Nanobody designs against a TPR repeat-containing protein from candidate division NC10

Target sequence (possibly one domain of the protein): MSTRDQYYHQGLAHFARRESDQAIAAFTRAIELDESYADAYLALAQSYDQKGMIDDAITTIKRAIALNPKEPLYHTSLSVLYRKKGMIPEAEAEMAQAMALQRGS

Starting nanobody, numbered sequentially along the chain: EVQLVESGGGLVQPGGSLRLSCVGSGRNFSDYVLGWYRQAPGQEPEFLARIDSGGSTLYADSVKGRFTISRDLAKSTVYLQMDYLKPEDTAVYYCNAFNRLYFTFAWGQGTQVTVSS

In silico complex, binder last:
């Protein structure tokens, strides 16, 4: 198992226990080892969301989307964050994108 | 939502073996990424192994070659076979189930493994 994967899984353990600061540290470490690790950006965004840091979460999930724009989970995650900010048209646009990607092509 | 219950922990001598079981309840157990972690008092939780929905496995270097993750989907059960146990393996062992679609986790309550002479 690669070192970036070790930090990613350590971060998931902290996230699952709602130990958000420790999760953020671990996911950040994974990204430092591999800046193209799209799933680590998603997990980091989810950890910011646990702390109520919604703007940081949005910025971070957009990095995951930039790395893998065809992953529906990243778009559904962004949609949820936009809803938390009351940005309903933006949330609906991201959900529509996720549904289109799930249909394939 | 899935609920998880671990069993099979106990006291074992160095060099011994244990098999942990984790029984899940709930629907779509096969859709989860299933894993094992451990934590000793005052330590960070340590990832050990996972098996994804397609059956692909990943192991931490600290346990590779000694621990084996497997599953029986018909019984909604994930296993950790632990061989060549060392005092450093003493910890509470937790299974987890990760739903990658919703980014949500279920954790078991833990089972104590103690490796001592």
């Amino acid at each position: 198992m690669s070192t970036r994967d070790q930090y990613y899984h350590q971060g998931l353990a902290h996230f699952a226990r709602r130990e958000s600061d420790q999760a953020i540290a671990a996911f950040t470490r994974a990204i430092e080892l591999d800046e193209s690790y799209a799933d680590a950006y998603l997990a980091l965004a989810q950890s910011y969301d646990q702390k109520g840091m919604i703007d940081d979460a949005i910025t971070t999930i957009k990095r995951a989307i930039a790395l893998n724009p065809k992953e529906p989970l990243y778009h559904t995650s962004l949609s949820v964050l936009y809803r938390k900010k009351g940005m309903i048209p933006e949330a609906e646009a991201e959900m529509a994108q996720a549904m289109a990607l799930q249909r394939g092509s | 939502e899935v609920q998880l219950v671990e069993s099979g922990g106990g006291l074992v001598q160095p060099g011994g073996s244990l098999r942990l079981s984790c029984v899940g309840s709930g629907r779509n157990f096969s859709d989860y990424v299933l894993g094992w972690y451990r934590q000793a008092p005052g330590q960070e939780p340590e990832f050990l192994a996972r098996i994804d929905s397609g059956g692909s496995t990943l192991y931490a270097d600290s346990v590779k070659g000694r621990f084996t993750i497997s599953r029986d989907l018909a019984k909604s059960t994930v296993y950790l076979q632990m061989d060549y146990l060392k005092p450093e393996d003493t910890a509470v062992y937790y299974c987890n189930a990760f739903n990658r679609l919703y980014f949500t986790f279920a954790w078991g309550q833990g089972t104590q493994v103690t490796v001592s002479s």

All structures and outcomes here were computed by comparing predicted interfaces, not measured.

The first design, F103P+F105V, sent computed binding sharply down and left no reliable pose. In the starting nanobody's CDR3, Phe103 had rested against the target's helical residues Leu12, Phe15, Leu42, Ala43 and Gln46, and Phe105 against Leu12, Phe15 and Ala16. Removing both rings probably uncovered much of this largely hydrophobic patch. The starting nanobody remained the current lead.

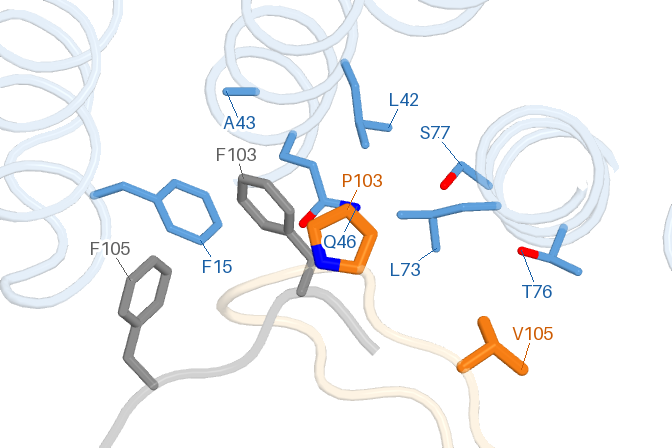
F103P+F105V near target Phe15, Leu42, Ala43 and Gln46, with old side chains gray, new ones orange and target residues blue. Only one of the repeated predictions is pictured each time, with dashes for its possible hydrogen bonds; the description keeps to bonds found in a majority of the models.

With L58I+R100T, the modelled interaction became much weaker. The binder's Leu58, in CDR2, had touched the target's Met1, while Arg100, in CDR3, had formed a salt bridge with the target's Asp39 and leaned on its Leu73. The variant could not be placed with confidence, and either mutation might have been responsible.

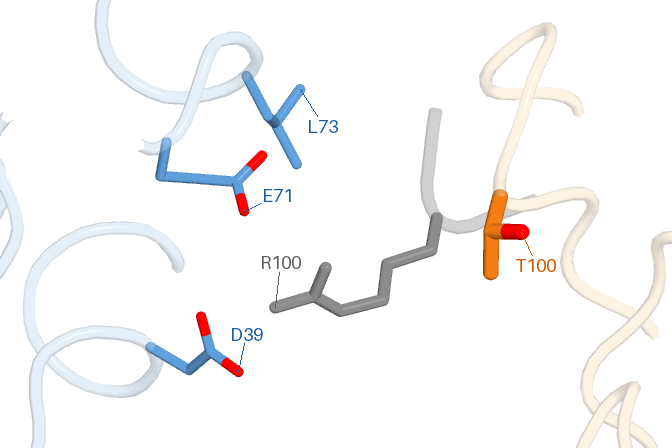
R100T laid onto the earlier pose, beside target Asp39, Glu71 and Leu73.

R100T alone also took computed binding far below the current lead, with no dependable pose, so L58I was not needed for such a loss. Threonine is short and neutral, and presumably could replace neither arginine's charge pairing with Asp39 nor its reach toward Leu73.

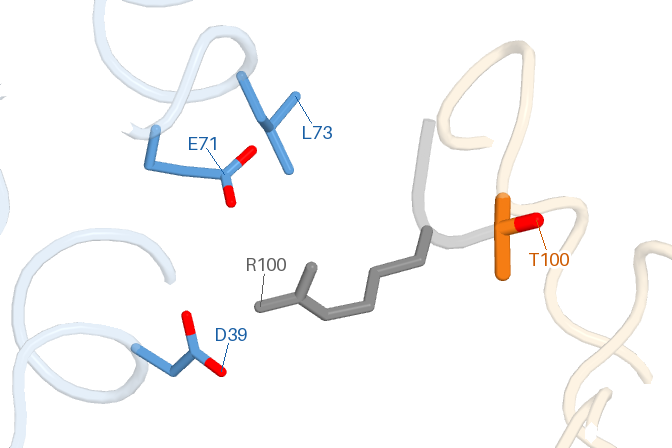
R100T with target Asp39, Glu71 and Leu73, superimposed on the earlier pose.

F103A weakened the modelled interaction greatly and left the binding mode uncertain. Alanine keeps only a methyl group where the binder's ring had spanned the target surface from Leu12 and Phe15 to Leu42, Ala43 and Gln46. This suggested that the site depended on a bulky side chain.

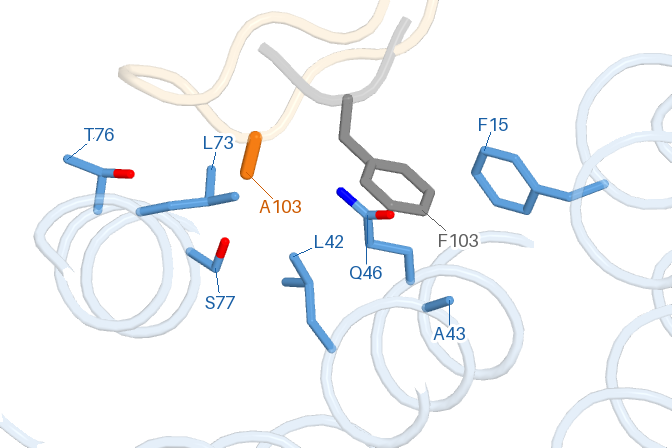
F103A with target Phe15, Leu42, Ala43 and Gln46.

Computed binding fell steeply for F105V, and no convincing complex emerged. Valine is hydrophobic, but it is short and branches close to the backbone. It probably could not extend over the target's Leu12, Phe15 and Ala16 as the binder's Phe105 had.

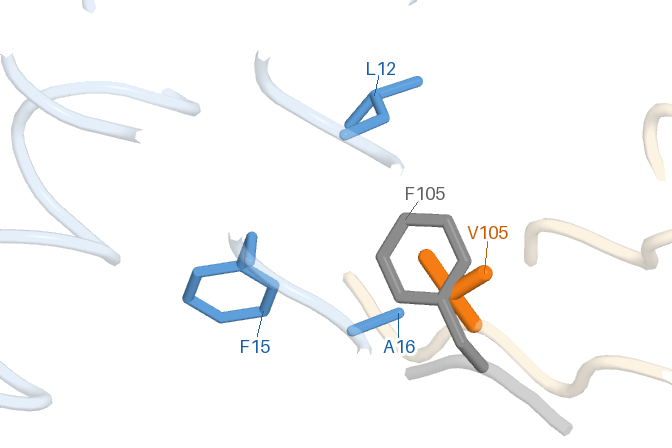
F105V beside target Leu12, Phe15 and Ala16.

R100D made the modelled interaction far weaker, without a settled pose. The mutation reversed the charge of the binder residue that had paired with the target's Asp39. A lost salt bridge and repulsion between the carboxylates were both plausible causes, although neutral threonine had already shown that repulsion was not required.

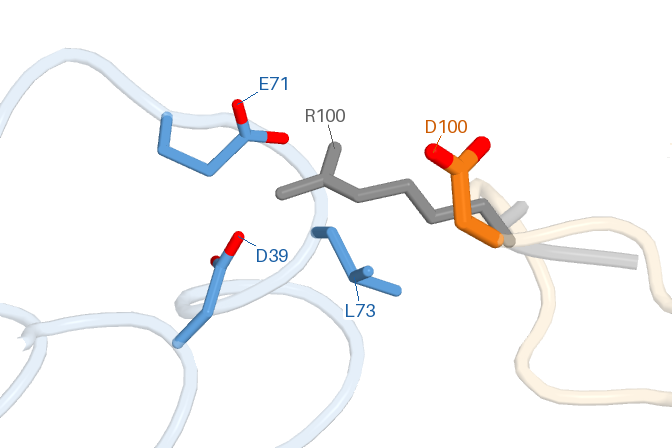
R100D laid onto the earlier pose, near target Asp39, Glu71 and Leu73.

For R50K+F103E, computed binding dropped a long way and the placement became unreliable. The binder's Arg50, in CDR2, had only grazed the target's His9, and lysine preserved its charge. Glutamate at 103 was the likelier cause, since burying a charge against leucines and phenylalanine is costly, but the pair was not separated.

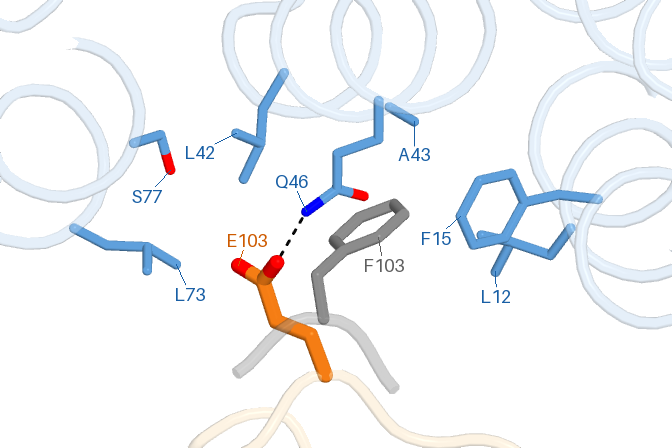
F103E among target Leu12, Phe15, Leu42, Ala43 and Gln46.

Y59F+F103L gave a much weaker modelled interaction and no trustworthy pose. Binder Tyr59, in CDR2, had made only glancing contact with target Met1. Leucine kept position 103 hydrophobic but lacked the broad, flat ring that had met Phe15 and its neighbors, which may have mattered more than the hydroxyl lost at 59.

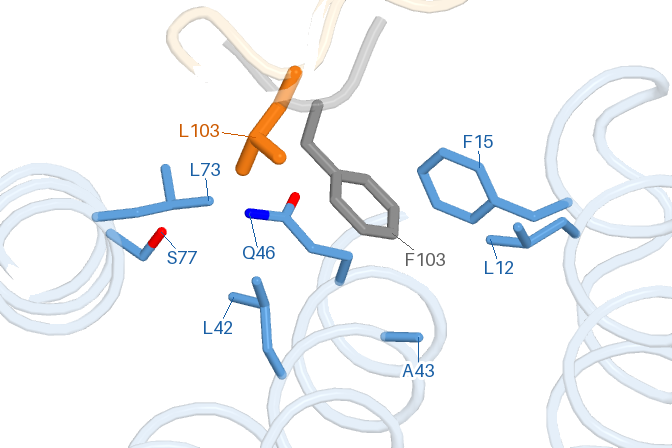
F103L superimposed on the earlier pose, with target Leu12, Phe15, Leu42 and Gln46.

Under R100I+F103L, computed binding again went far down, leaving the complex ill defined. Isoleucine could not form the binder's salt bridge to target Asp39, and leucine offered less surface to Phe15 and Leu42. The loss could not be apportioned between them.

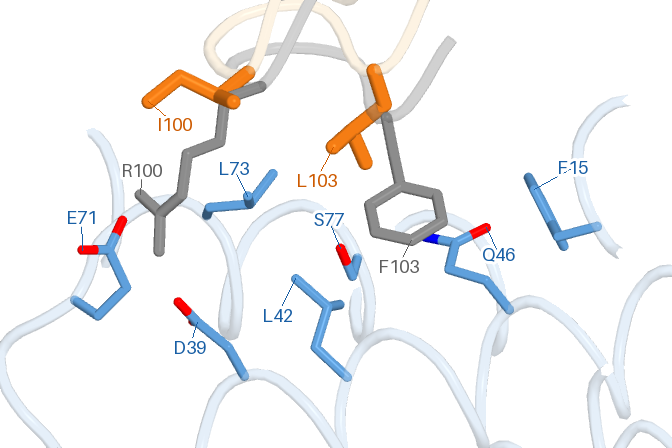
R100I+F103L laid onto the earlier pose, near target Phe15, Asp39, Leu42 and Leu73.

F103I by itself left the modelled interaction much weaker, with no firm pose. Swapping the binder's ring for a branched aliphatic group tested whether hydrophobicity was enough against the target's Leu12, Phe15 and Leu42. Apparently size and shape mattered as well.

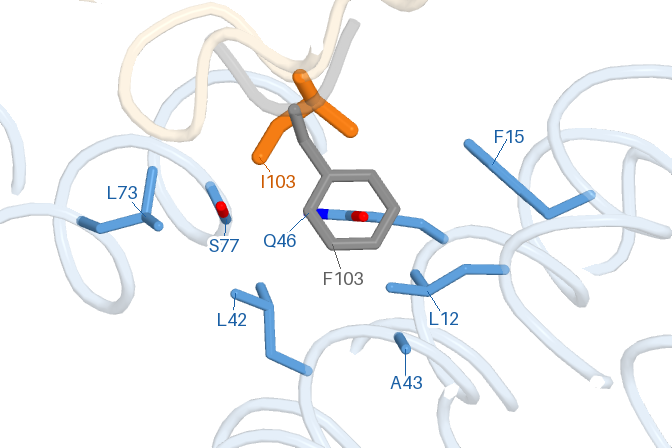
F103I with target Leu12, Phe15, Leu42, Ala43 and Gln46.

L101Q+F105M raised computed binding and became the current lead. The binder's CDR3 residue 101 only brushed target Leu73, whether as leucine or glutamine. Met105 kept the packing on Leu12 and Ala16, although the contact with Phe15 dropped out in this model. Methionine's long, flexible chain may have fitted the helix better than a rigid ring, but this design did not distinguish the two mutations.

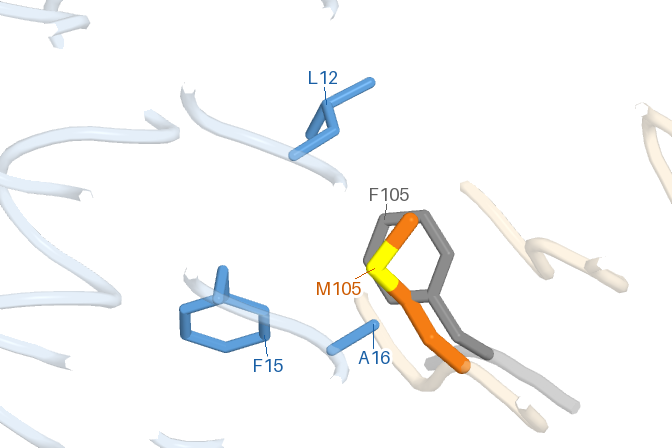
F105M against target Leu12, Phe15 and Ala16.

Adding F98I+F103E to the new lead brought computed binding steeply down, and the pose was no longer credible. Binder Phe98, in CDR3, had scarcely reached target Tyr8, whereas Phe103 had sat against Phe15, Leu42, Ala43 and Gln46. A charge on that mostly nonpolar surface was again the likelier problem, though F98I was never tested alone.

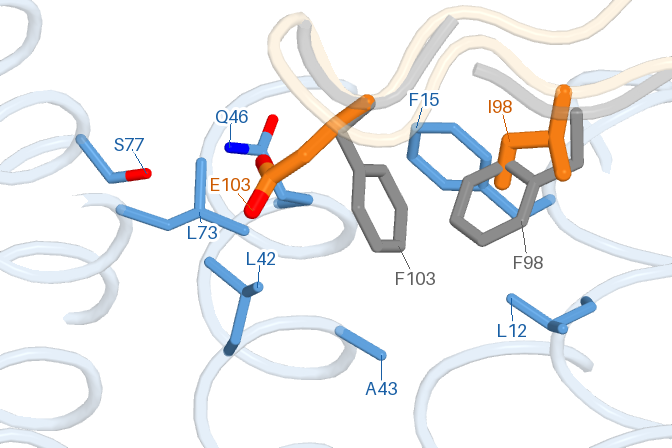
F98I+F103E laid onto the earlier pose, with target Leu12, Phe15, Leu42 and Gln46.

The modelled interaction got stronger with Y32W, which joined L101Q+F105M in the current lead. Neither tyrosine nor tryptophan at this CDR1 position of the binder made a consistent contact with the target, so the contacts did not explain the gain. An indirect effect on the binder's loops was possible.

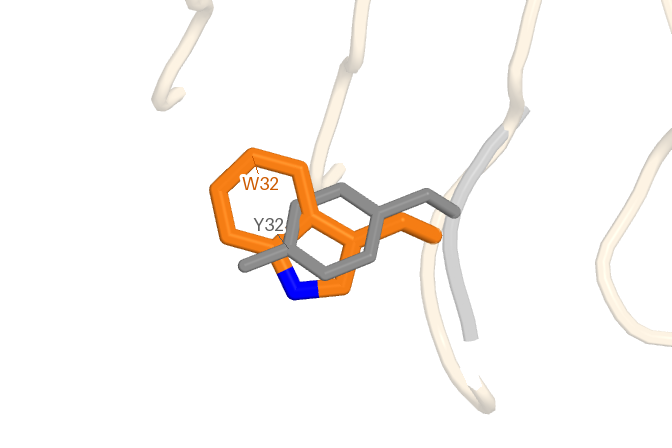
Y32W, with no target residue close enough to be drawn.

R100L+F103Y lowered computed binding severely and yielded no reliable placement. Leucine removed the binder's charge opposite target Asp39, while tyrosine added a hydroxyl to the ring that had lain on Phe15, Leu42, Ala43 and Gln46. Given the earlier results at 100, losing arginine could have been sufficient.

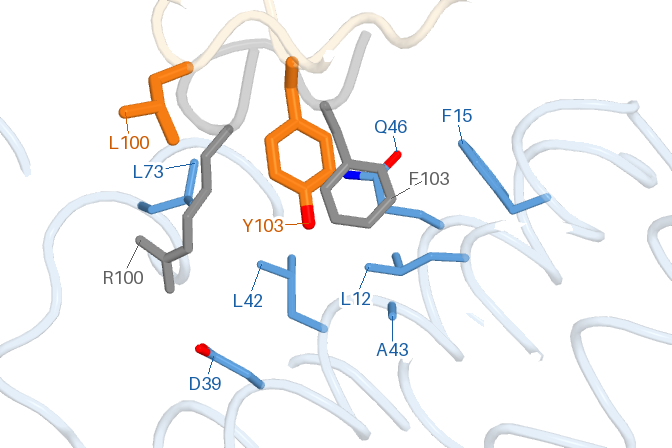
R100L+F103Y superimposed on the earlier pose, near target Phe15, Asp39, Leu42 and Leu73.

A far weaker modelled interaction followed R100K+F103K, with the pose left in doubt. Lysine at binder position 100 retained a positive charge for target Asp39, though without arginine's forked hydrogen-bonding group. Lysine at 103 put a charge where the ring had met Phe15 and Leu42, so whether Lys100 alone would serve remained unknown.

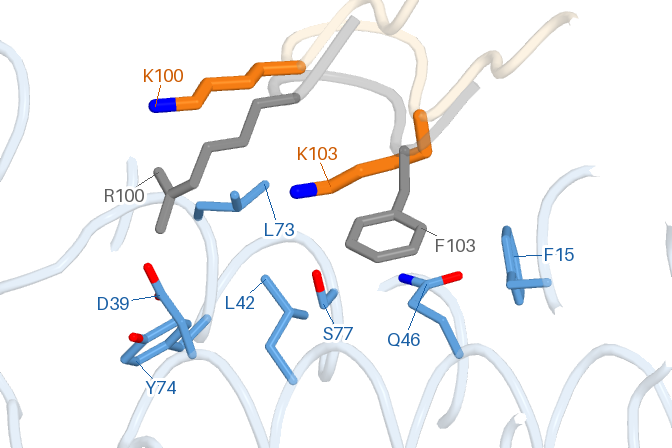
R100K+F103K laid onto the earlier pose, with target Phe15, Asp39, Leu42 and Leu73.

With L58I+F103Y, computed binding went down heavily and no clear pose was found, although Arg100 was intact. Binder Leu58 had been only marginally in contact with target Met1 and His9. That pointed toward Tyr103, whose hydroxyl may have lacked room or a partner near Leu42, Ala43 and Gln46, but neither mutation was tried singly.

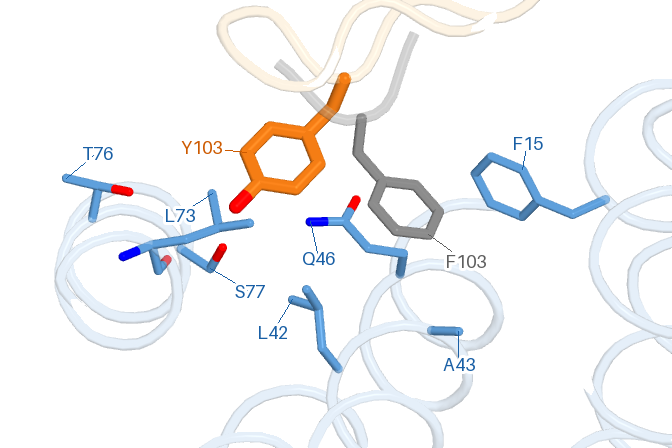
F103Y superimposed on the earlier pose, near target Phe15, Leu42, Ala43 and Gln46.

The reversion M105F made the modelled interaction much weaker than in the current lead. Both binder side chains lay on target Leu12, Phe15 and Ala16, but with phenylalanine the binder's framework Tyr37 lost its packing against target His9. The stiffer ring may have shifted how the nanobody sat. This isolated methionine as the favored residue, at least alongside Trp32 and Gln101.

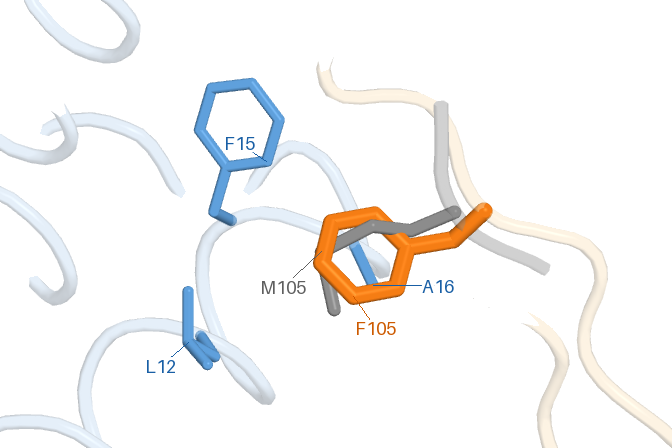
M105F beside target Leu12, Phe15 and Ala16.

F98W+F103W increased computed binding and was carried forward. Binder Phe98 had made no persistent target contact in the current lead, whereas Trp98 packed against Leu12. Trp103 kept the contacts with Phe15, Leu42, Ala43 and Gln46 and also reached Leu12. The larger rings probably covered the hydrophobic patch more fully, though their separate contributions were unknown.

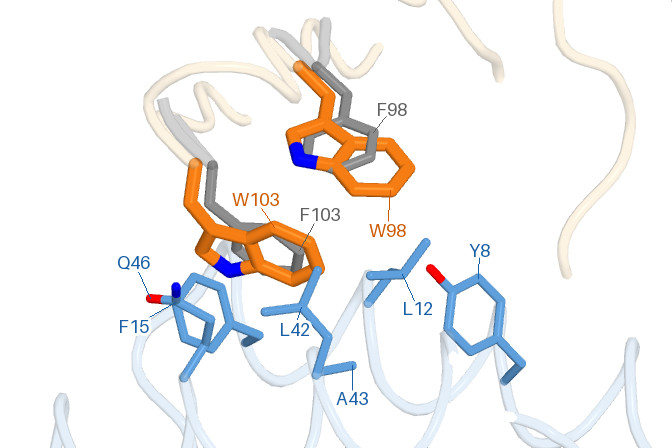
F98W+F103W with target Tyr8, Leu12, Phe15, Leu42, Ala43 and Gln46.

The best design overall was Y32W+F98W+L101Q+F103W+F105M, with a confidently predicted interface and computed binding far above that of the starting nanobody.

Final sequence: EVQLVESGGGLVQPGGSLRLSCVGSGRNFSDWVLGWYRQAPGQEPEFLARIDSGGSTLYADSVKGRFTISRDLAKSTVYLQMDYLKPEDTAVYYCNAWNRQYWTMAWGQGTQVTVSS

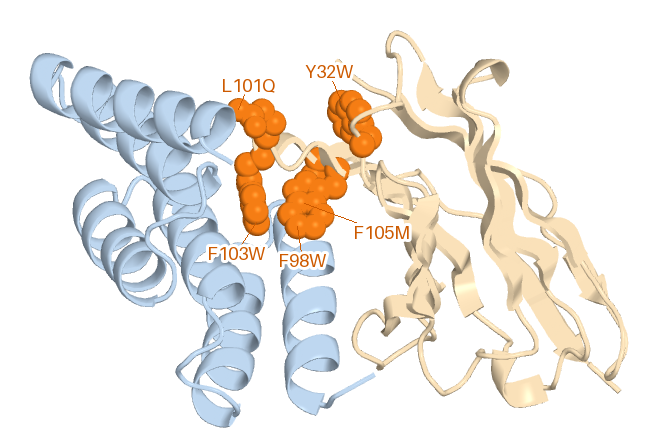
The whole final complex, with the target pale blue, the binder pale orange and side chains that differ from the start as orange spheres.

For this target, the predictions favored a CDR3 that covered the hydrophobic patch around Leu12 and Phe15. That meant a large aromatic at binder position 103, reaching Leu42, Ala43 and Gln46, with tryptophans at 98 and 103 the best combination tried. Position 105 favored a long, flexible, nonpolar methionine, and position 100 an arginine paired with target Asp39. Trp32 helped for unexplained reasons, and Gln101 was compatible but had no isolated benefit.

The binder's framework supplied much of the remaining modelled interface. Tyr37 hydrogen-bonded to the backbone of target His9, Gln39 to Arg17, Glu44 to His14 and Asp61 to the backbone of Met1, while Pro45, Phe47 and Trp107 packed along the same stretch. None of these was mutated, so their preferences remained untested. Arg50 in CDR2 added a hydrogen bond to His9.

The predictions argued against small or aliphatic residues at 103, valine or a return to phenylalanine at 105, and neutral or acidic replacements for Arg100. Charged residues and tyrosine at 103 also looked unfavorable, although they appeared only alongside other mutations.